# Side-chain replacements in an antibody Fv modelled against a rhodanese domain-containing protein

The target was a rhodanese domain-containing protein from a Marinimicrobia bacterium.

Target sequence (residues cited without a prefix): MFKKKAYFKCISITEAKAVIKSKNAAFVDIRDESSFSNSHIPNAIHLTKNNMDSFLKNKNKYDHLIVYCYHGILSRDAAEFFIKQGFKNVYSLNGGFSEYAQTQTELQRNNEAKEIL

Starting Fv (heavy chain H: and light chain L:, each numbered sequentially): VH: EVQLQESGPSLVKPSQTLSLTCSVTGDSVISKQWSWIRKFPGNKLEYMGYIIFGGYTGYHPSLKSRISITRDTSKNQHYLQLSSVTTEDTATYYCANRKLEYWGEGTLVTVSA VL: DIVLTQSPATLSVTPGDSVSLSCRASQSVGDDLHWYQQKSHESPRLLIKYADERMSGIPSRFSGSGSGTDFTLSINSVETEDFGMYFCQQDSTYPYTFGGGTKLEIK

A model of the two together, with the target as the first chain:
Amino acid sequence: MFKKKAYFKCISITEAKAVIKSKNAAFVDIRDESSFSNSHIPNAIHLTKNNMDSFLKNKNKYDHLIVYCYHGILSRDAAEFFIKQGFKNVYSLNGGFSEYAQTQTELQRNNEAKEIL
Amino acid sequence: EVQLQESGPSLVKPSQTLSLTCSVTGDSVISKQWSWIRKFPGNKLEYMGYIIFGGYTGYHPSLKSRISITRDTSKNQHYLQLSSVTTEDTATYYCANRKLEYWGEGTLVTVSA
Amino acid sequence: DIVLTQSPATLSVTPGDSVSLSCRASQSVGDDLHWYQQKSHESPRLLIKYADERMSGIPSRFSGSGSGTDFTLSINSVETEDFGMYFCQQDSTYPYTFGGGTKLEIK
């Protein structure tokens, strides 16, 4: 008998870019309000205790959730929580927002260095 | 390393509110997900509730009218309040992380007139 | 609520004996069943997670098995430091619950 348990996946930024193109996929930001307001992944859902109950009631709206925090540690526990709540495919973003932001800064530098216009 | 320590009164009178503090120390205070568990006389364990990311809480249904779990991230502490206690709330109280991998030492709370 | 029934309630053994402790769930918990040891005047210690995954630092004489509703903790060749209480715990369905415990004591 093959034992298989429902579990979240830890994914890179590159893998997350592929997943977000899927039907009913969303980024979920679990950082505090000031961090989210300062900068966040575009279109991310900012999840707080004020909207958690509504979000959980609407779990069938999502086929893929990519959960992120600052550094990718807390988001693993959050991803496990969402799996236990019955969400279908849940991911934790490795490196969190910190690594995402660094990657975006590098892309901006490369675009400026290779400007075509 | 993560260390957990419960503190609070060891004796509480019936009808009062039981208040306990869990102090967390260590390099990895990145998880804001805590649990409270109690052990009754006779070795019965009860998972009382948790607080997780964003401050969201989940409580044992039998306690939900009397229990409050809160936190203060600036002090790296989490709190348990249990109102309207009776002698049936006499137990050793533990704080732990949500996955119950790290436990505090526990504190015995006796509810007696 | 999922009720976890542990048996036997007390198990009296001599060091060197091999034992099995039972935990039965009132409905399926899949593999979301965990085993804890609690010695006198100590906090619970996680031994086995997800039915059969031994935690780092736990002696190989401890093993877990089972899935769904029937679970077993086995101790091959009990040592004197193994005496104490053993609890199963499920986190498949909220509220999370513990079994009533099995006391492992010296004969």

All structures and binding changes described here were predicted computationally, and none was observed experimentally.

## H:G55E

H:Gly55, in CDR-H2, only grazed Lys49. When glutamate was introduced, the predicted complex was tighter than with the starting design, and this variant became the reference.

H:Glu55 also only grazed Lys49, while H:Arg98 lost its hydrogen bond to the Asp77 backbone and H:Lys99 its salt bridge with Glu80. The contacts did not explain the gain, although replacing a flexible glycine may have steadied the loop.

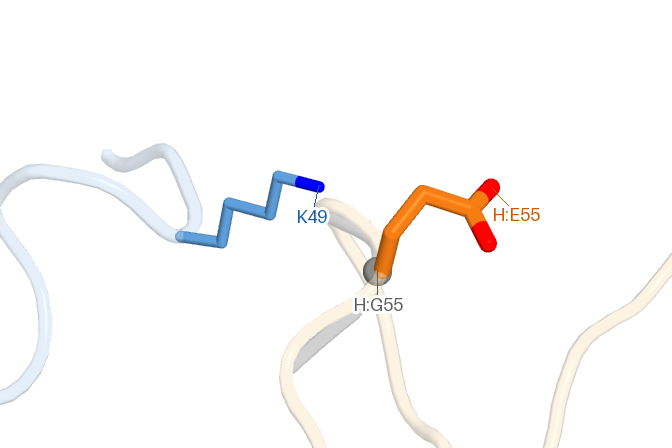
H:G55E beside Lys49, with the old side chain in gray, the new one in orange and target residues in blue. The close-ups each come from a single predicted structure, whose polar contacts are dashed; the text follows the consensus of the predictions, so the two can differ.

## H:G54L

The neighbouring H:Gly54 formed a backbone-to-backbone hydrogen bond with Lys49. Leucine was modelled here and appeared to enhance binding, so it was carried into the reference.

H:Leu54 exchanged that bond for packing against Ile30, Leu47 and Thr48. Elsewhere, L:Glu53 gained a salt bridge with Lys5, and hydrogen bonds from H:Ser31 to Asp77 and from L:Tyr50 to Glu80 disappeared. The benefit probably came from covering a largely nonpolar patch of target loops that glycine could not reach.

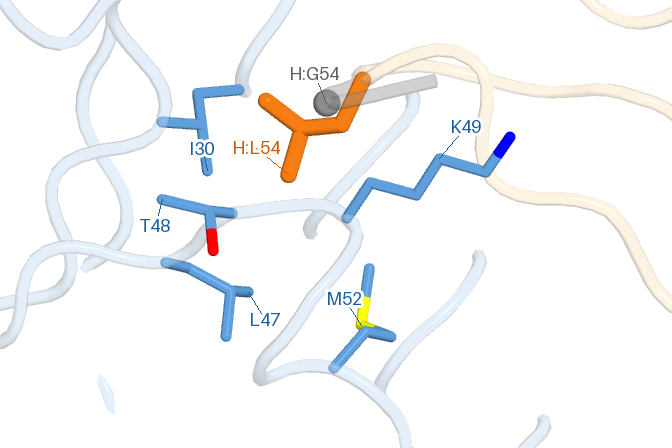
H:G54L with Ile30, Leu47, Thr48, Lys49 and Met52.

## H:E55W

H:Glu55, in marginal contact with Lys49, was replaced by tryptophan. The predicted consequence was weakened binding, and the glutamate was retained.

H:Trp55 lay against Leu47, Thr48, Lys49 and Met52 and hydrogen-bonded to the Ile30 backbone, but the pose shifted. H:Leu54 left Ile30 and Leu47 for Leu74, and H:Phe53 lost Phe82. The bulky indole seemed to compete for a patch its neighbour already occupied, so its new contacts came at the expense of existing ones.

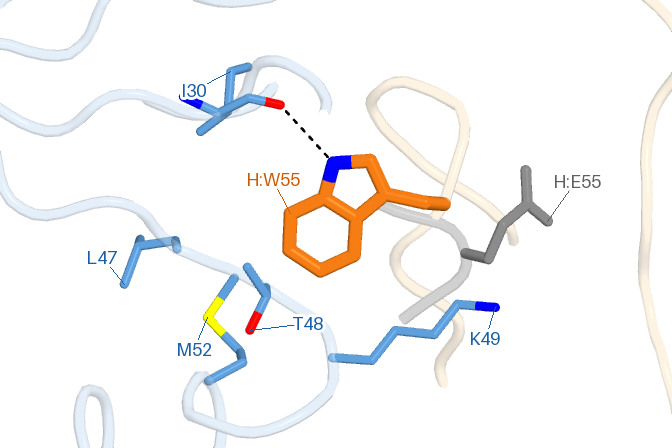
H:E55W with Ile30, Leu47, Thr48, Lys49 and Met52.

## H:F53R + H:L54A + H:Y56R + H:R98M

In CDR-H2, H:Phe53 sat among Ile30, Met52, Leu74, Ala78, Phe81 and Phe82, and H:Leu54 covered Ile30, Leu47 and Thr48. H:Tyr56 contacted Met52, Asp53 and Leu56, with a hydrogen bond to Asp53, while H:Arg98 in CDR-H3 brushed Glu80 and Phe81. With all four replaced, the predicted complex was far weaker, and the reference was unchanged.

The variant could not be placed reliably on the target, so no new contacts could be assigned. Exchanging aromatic rings for charged arginines while shortening the leucine plausibly dismantled the hydrophobic core, but individual effects could not be separated.

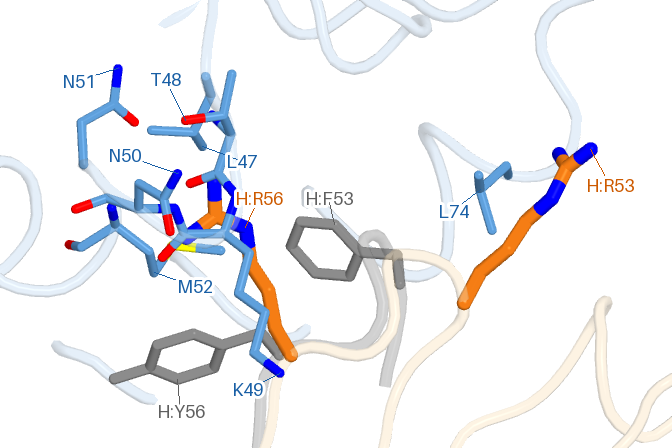
H:Y56R and H:F53R, laid onto the earlier design's pose, with target residues including Leu47, Lys49, Met52 and Leu74.

## H:S31V + H:L54Q + L:D31E + L:D32V

H:Ser31 in CDR-H1 had no persistent contact, and H:Leu54 rested on Ile30, Leu47 and Thr48. In CDR-L1, L:Asp31 skimmed Lys3, Lys4 and Lys5, and L:Asp32 formed a salt bridge with Lys84. The modelled combination appeared to impair binding and was discarded.

Neither valine engaged the target. H:Gln54 kept Leu47 and Thr48 and hydrogen-bonded to the backbones of Ile30 and Arg31, while L:Glu31 bonded to those of Lys3 and Lys5. CDR-H3 also gained polar contacts with Asp77. These additions may not have offset the lost Lys84 salt bridge and nonpolar packing on Ile30, though neither loss was isolated.

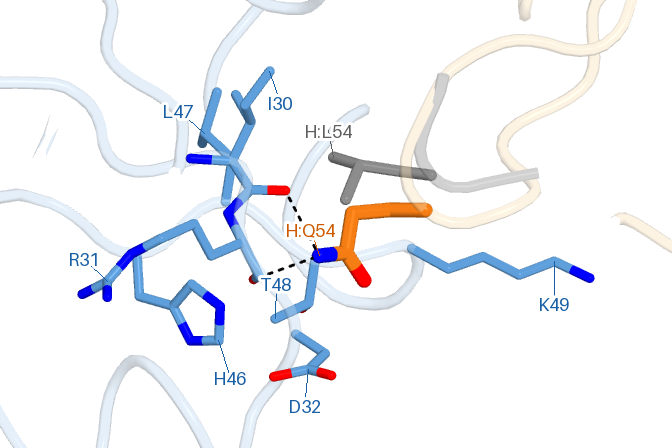
H:L54Q with target residues including Ile30, Arg31, Leu47 and Thr48.

## H:E55A

H:Glu55, at the fringe of Lys49, was shortened to alanine. The computed result was essentially preserved binding, and the reference stood.

H:Ala55 remained just within reach of Lys49, and L:Asp91 gained a backbone hydrogen bond with Lys84. Because the carboxylate was dispensable, attraction to Lys49 was unlikely to explain the earlier gain over glycine.

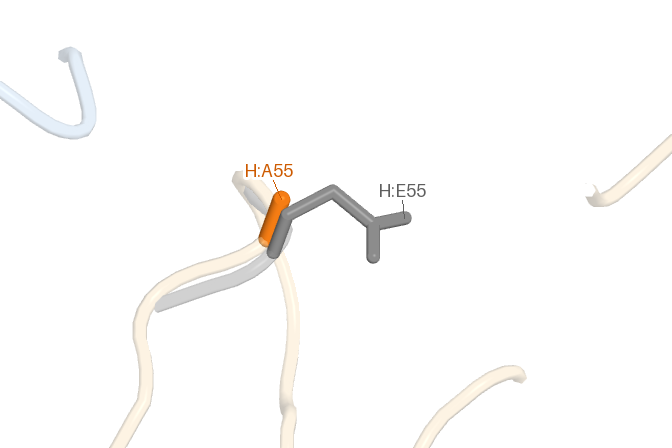
H:E55A, with no target residue close enough to be drawn.

## H:L54I

H:Leu54 packed against Ile30, Leu47 and Thr48. When its isomer isoleucine was introduced, the predicted complex was about as tight, and leucine was kept.

H:Ile54 maintained those contacts and also reached Met52. The patch apparently accepted an aliphatic side chain with either branching pattern.

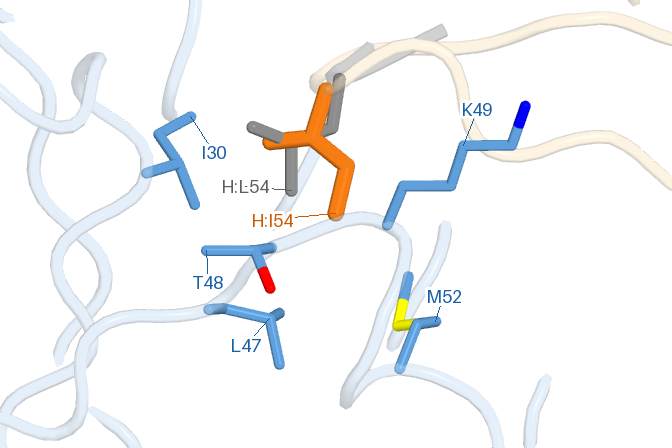
H:L54I with Ile30, Leu47, Thr48, Lys49 and Met52.

## H:I52F + L:D31L + L:D32Q + L:D91Q

H:Ile52 in CDR-H2 leaned on Phe81, and L:Asp31 lightly touched Lys3, Lys4 and Lys5. L:Asp32 and the CDR-L3 residue L:Asp91 each formed a salt bridge with Lys84. In the model, these replacements together appeared to impair binding severely, and none was adopted.

H:Phe52 contacted Asp77 and Phe81, L:Leu31 lay along Phe2, Lys3 and Lys4, and L:Gln32 bonded to the Lys4 backbone. L:Gln91 hardly reached Lys84, which was left without those acidic partners and close to the positive H:Arg98. H:Tyr50 also lost Phe81, and H:Tyr56 lost packing on Asp53 and Leu56. Unfavorable charge around Lys84 and disturbed CDR-H2 packing were both plausible causes.

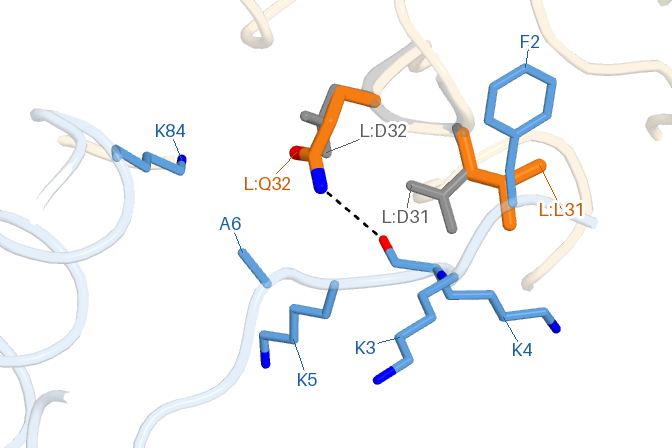
L:D31L and L:D32Q, with the old binder laid onto the new pose, near Phe2 through Ala6 and Lys84.

## L:Y50E

L:Tyr50, in CDR-L2, packed against Lys5 and was changed to glutamate. Predicted binding was preserved, and the tyrosine stayed in the reference.

L:Glu50 kept the packing and formed a salt bridge with Lys5, but L:Glu53 lost its own. The lysine seemed merely to have switched partners.

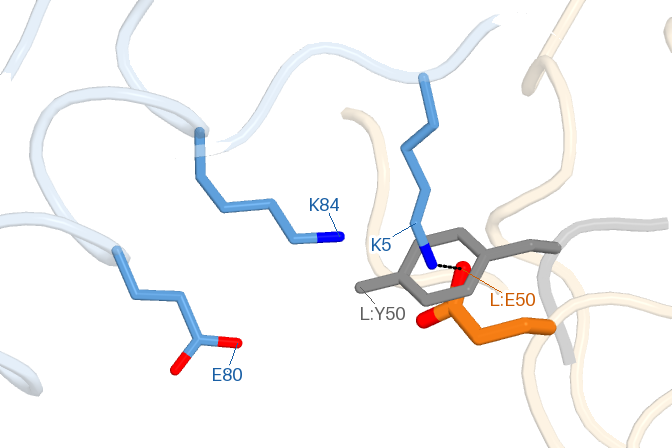
L:Y50E with Lys5, Glu80 and Lys84.

## H:E55Q

H:Glu55 made only glancing contact with Lys49. When neutral glutamine was introduced, the predicted complex was effectively no different, and the reference was retained.

H:Gln55 was equally peripheral, and Lys5 traded L:Glu53 for L:Asp32 as a salt-bridge partner. As with alanine, the result suggested that position 55 did not need a charge.

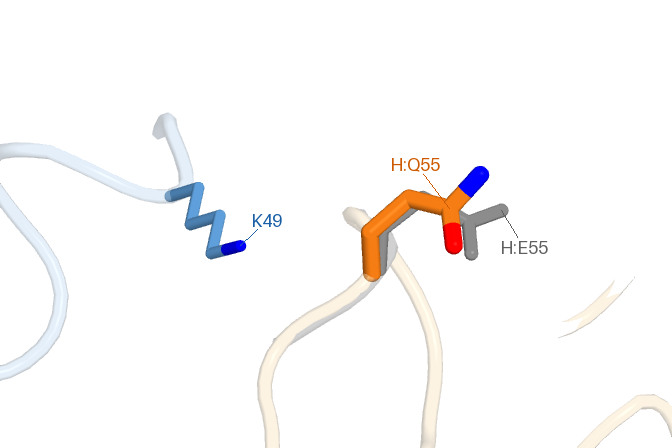
H:E55Q beside Lys49.

## L:E53D

L:Glu53, in CDR-L2, packed against Lys5 and formed a salt bridge with it. Aspartate was modelled and appeared to leave binding unaffected, so it was not carried forward.

The shorter L:Asp53 made no lasting contact. Its salt bridge had probably been worth little, as is common for flexible, solvent-exposed ion pairs.

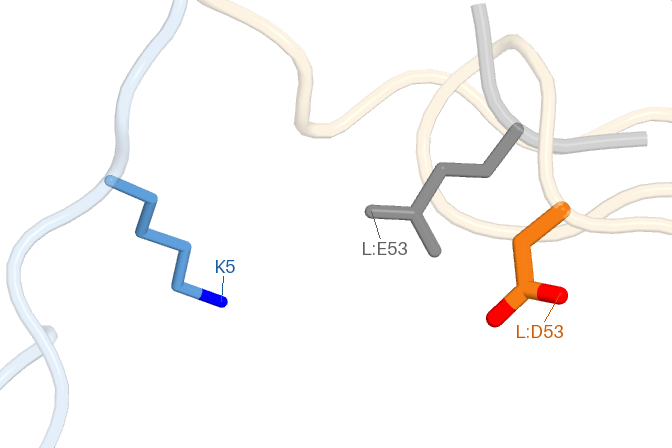
L:E53D beside Lys5.

## H:F53A

H:Phe53, surrounded by Ile30, Met52, Leu74, Ala78, Phe81 and Phe82, was truncated to alanine. The predicted consequence was greatly weakened binding, and phenylalanine was kept.

H:Ala53 had no stable contact, and a new hydrogen bond from H:Gln33 to the Asp77 backbone did not compensate. This single replacement pointed to the ring as a hydrophobic anchor, filling a pocket that a methyl group left empty.

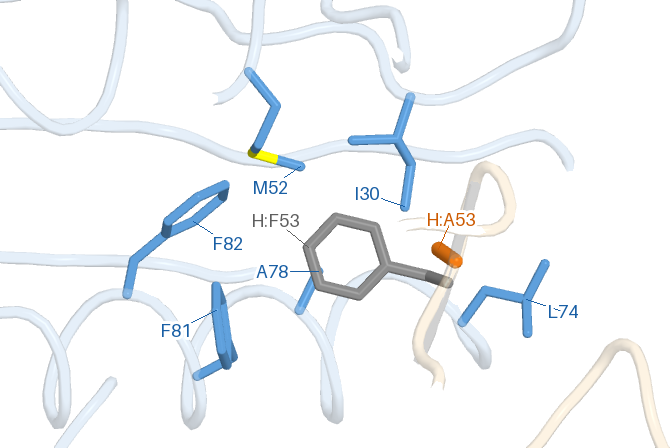
H:F53A with Ile30, Met52, Leu74, Ala78, Phe81 and Phe82.

## L:D52L

L:Asp52, in CDR-L2, formed a salt bridge with Lys5. When leucine was introduced, the predicted complex was much the same, and the reference did not change.

L:Leu52 did not engage the target, and L:Glu53 also lost its bridge to Lys5. This reinforced the inference that pairing with Lys5 contributed little.

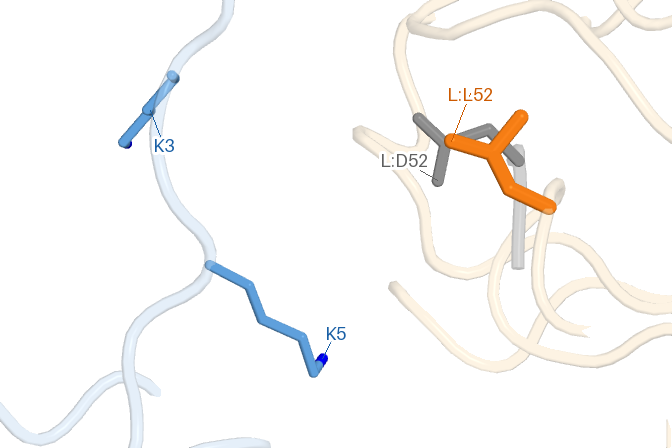
L:D52L with Lys3 and Lys5.

## H:K32Q + H:L54V + H:E55A + H:G58K

H:Lys32 in CDR-H1 grazed Asp77. In CDR-H2, H:Leu54 covered Ile30, Leu47 and Thr48, H:Glu55 skirted Lys49, and H:Gly58 had no regular contact. The modelled combination appeared to enhance binding and became the reference.

H:Gln32 packed against Leu74, and H:Val54 held Ile30 and Thr48 but not Leu47. H:Ala55 stayed peripheral, H:Lys58 made no consistent contact, and H:Tyr56 lost Leu56. The Leu74 contact may have helped, but the gain could not be assigned to one replacement; only H:E55A had been tested alone, with a neutral prediction.

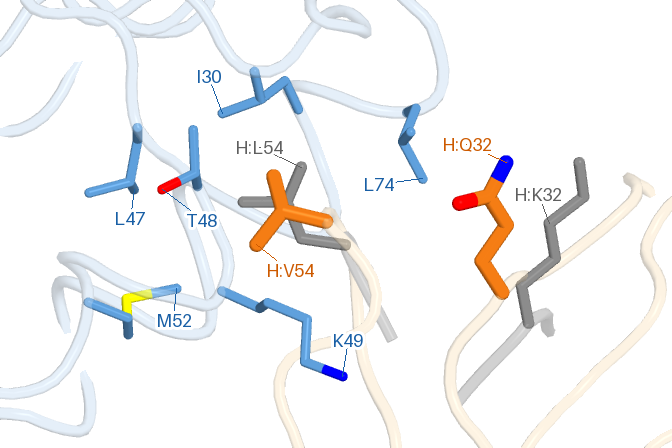
H:L54V and H:K32Q with Ile30, Leu47, Thr48, Lys49, Met52 and Leu74.

## H:Q32F

H:Gln32, now resting on Leu74, was replaced by phenylalanine. Computed binding was preserved, and glutamine remained in the reference.

H:Phe32 also contacted Leu74 and added a backbone hydrogen bond with Asp77. The site apparently accommodated a ring without rewarding its greater hydrophobicity.

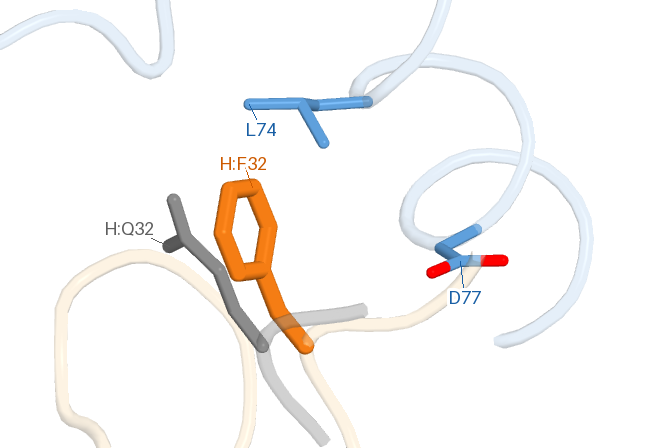
H:Q32F with Leu74 and Asp77.

## H:V29I + H:Y56K + H:R98K + L:Y50G

H:Val29 in CDR-H1 brushed Ile73, while H:Tyr56 packed against Met52 and Asp53 and hydrogen-bonded to the latter. H:Arg98 lightly touched Asp77, Glu80 and Phe81, as L:Tyr50 did Lys3 and Lys84. When the four replacements were introduced, the predicted complex was much weaker, and they were rejected.

H:Ile29 packed on Ile73, and H:Lys56 contacted Lys49 and Met52 and formed a salt bridge with Asp53. H:Lys98 and L:Gly50 were disengaged. H:Tyr50 lost Phe81, H:Val54 lost Ile30 while gaining Lys49, and L:Asp32 lost its bridge to Lys84. Lysine may have been a poor substitute for the flat tyrosine ring, although the other replacements could equally have loosened the interface.

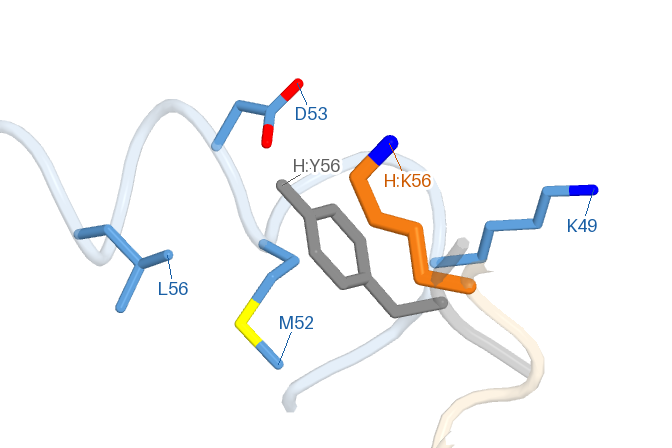
H:Y56K with Lys49, Met52, Asp53 and Leu56.

## L:D31L

L:Asp31 lay against Lys3. Leucine was modelled on its own and appeared to leave binding unaffected, so the reference stood.

L:Leu31 contacted Phe2 instead, apparently an even exchange. This suggested that L:D31L had not driven the large predicted loss in the earlier combination containing it, although the background differed.

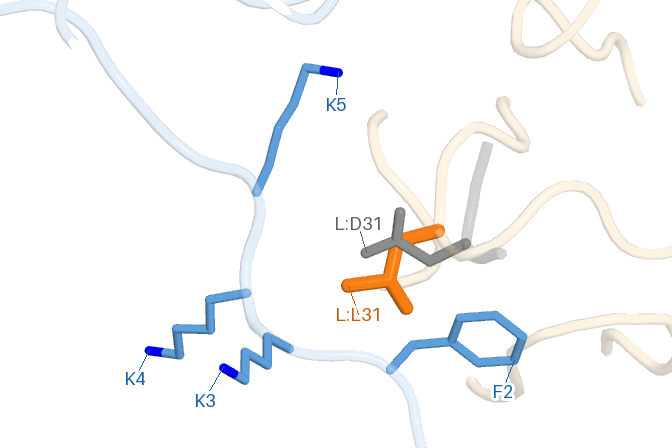
L:D31L with Phe2, Lys3, Lys4 and Lys5.

## Final design and target preferences

The best design carried H:K32Q + H:G54V + H:G55A + H:G58K relative to the start, with an unaltered light chain. It was predicted to bind far better than the starting Fv, with a confidently modelled interface.

Final Fv: VH: EVQLQESGPSLVKPSQTLSLTCSVTGDSVISQQWSWIRKFPGNKLEYMGYIIFVAYTKYHPSLKSRISITRDTSKNQHYLQLSSVTTEDTATYYCANRKLEYWGEGTLVTVSA VL: DIVLTQSPATLSVTPGDSVSLSCRASQSVGDDLHWYQQKSHESPRLLIKYADERMSGIPSRFSGSGSGTDFTLSINSVETEDFGMYFCQQDSTYPYTFGGGTKLEIK

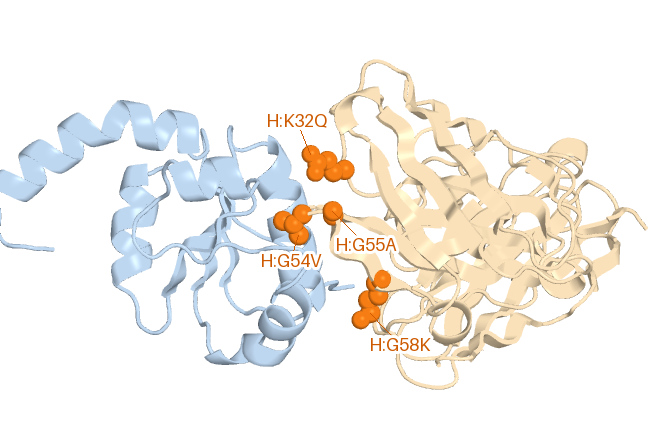
The whole final complex, with the target in pale blue, the binder in pale orange and side chains differing from the start as orange spheres.

The predictions favored a hydrophobic core built on CDR-H2. Its best-supported element was the aromatic ring of H:Phe53, set among Ile30, Met52, Leu74, Ala78, Phe81 and Phe82, with H:Tyr50 and H:Ile52 also covering Phe81. Position H:54 favored a branched aliphatic side chain against Ile30 and Thr48. Position H:55 accepted alanine, glutamate or glutamine, and H:32 accepted glutamine or phenylalanine against Leu74.

The models also favored keeping H:Tyr56 against Met52 and Asp53, and the acidic L:Asp32 and L:Asp91 around Lys84, although these were replaced only in combinations. H:Lys99 paired with Glu80 but was never varied. Light-chain contacts with Lys3 and Lys5 tolerated change and offered no predicted gain.

The predictions argued against shrinking H:Phe53, leaving glycine at H:54 or H:55, and crowding H:55 with tryptophan. Less directly, they disfavored putting charged or polar residues into the hydrophobic core and removing the acidic partners of Lys84.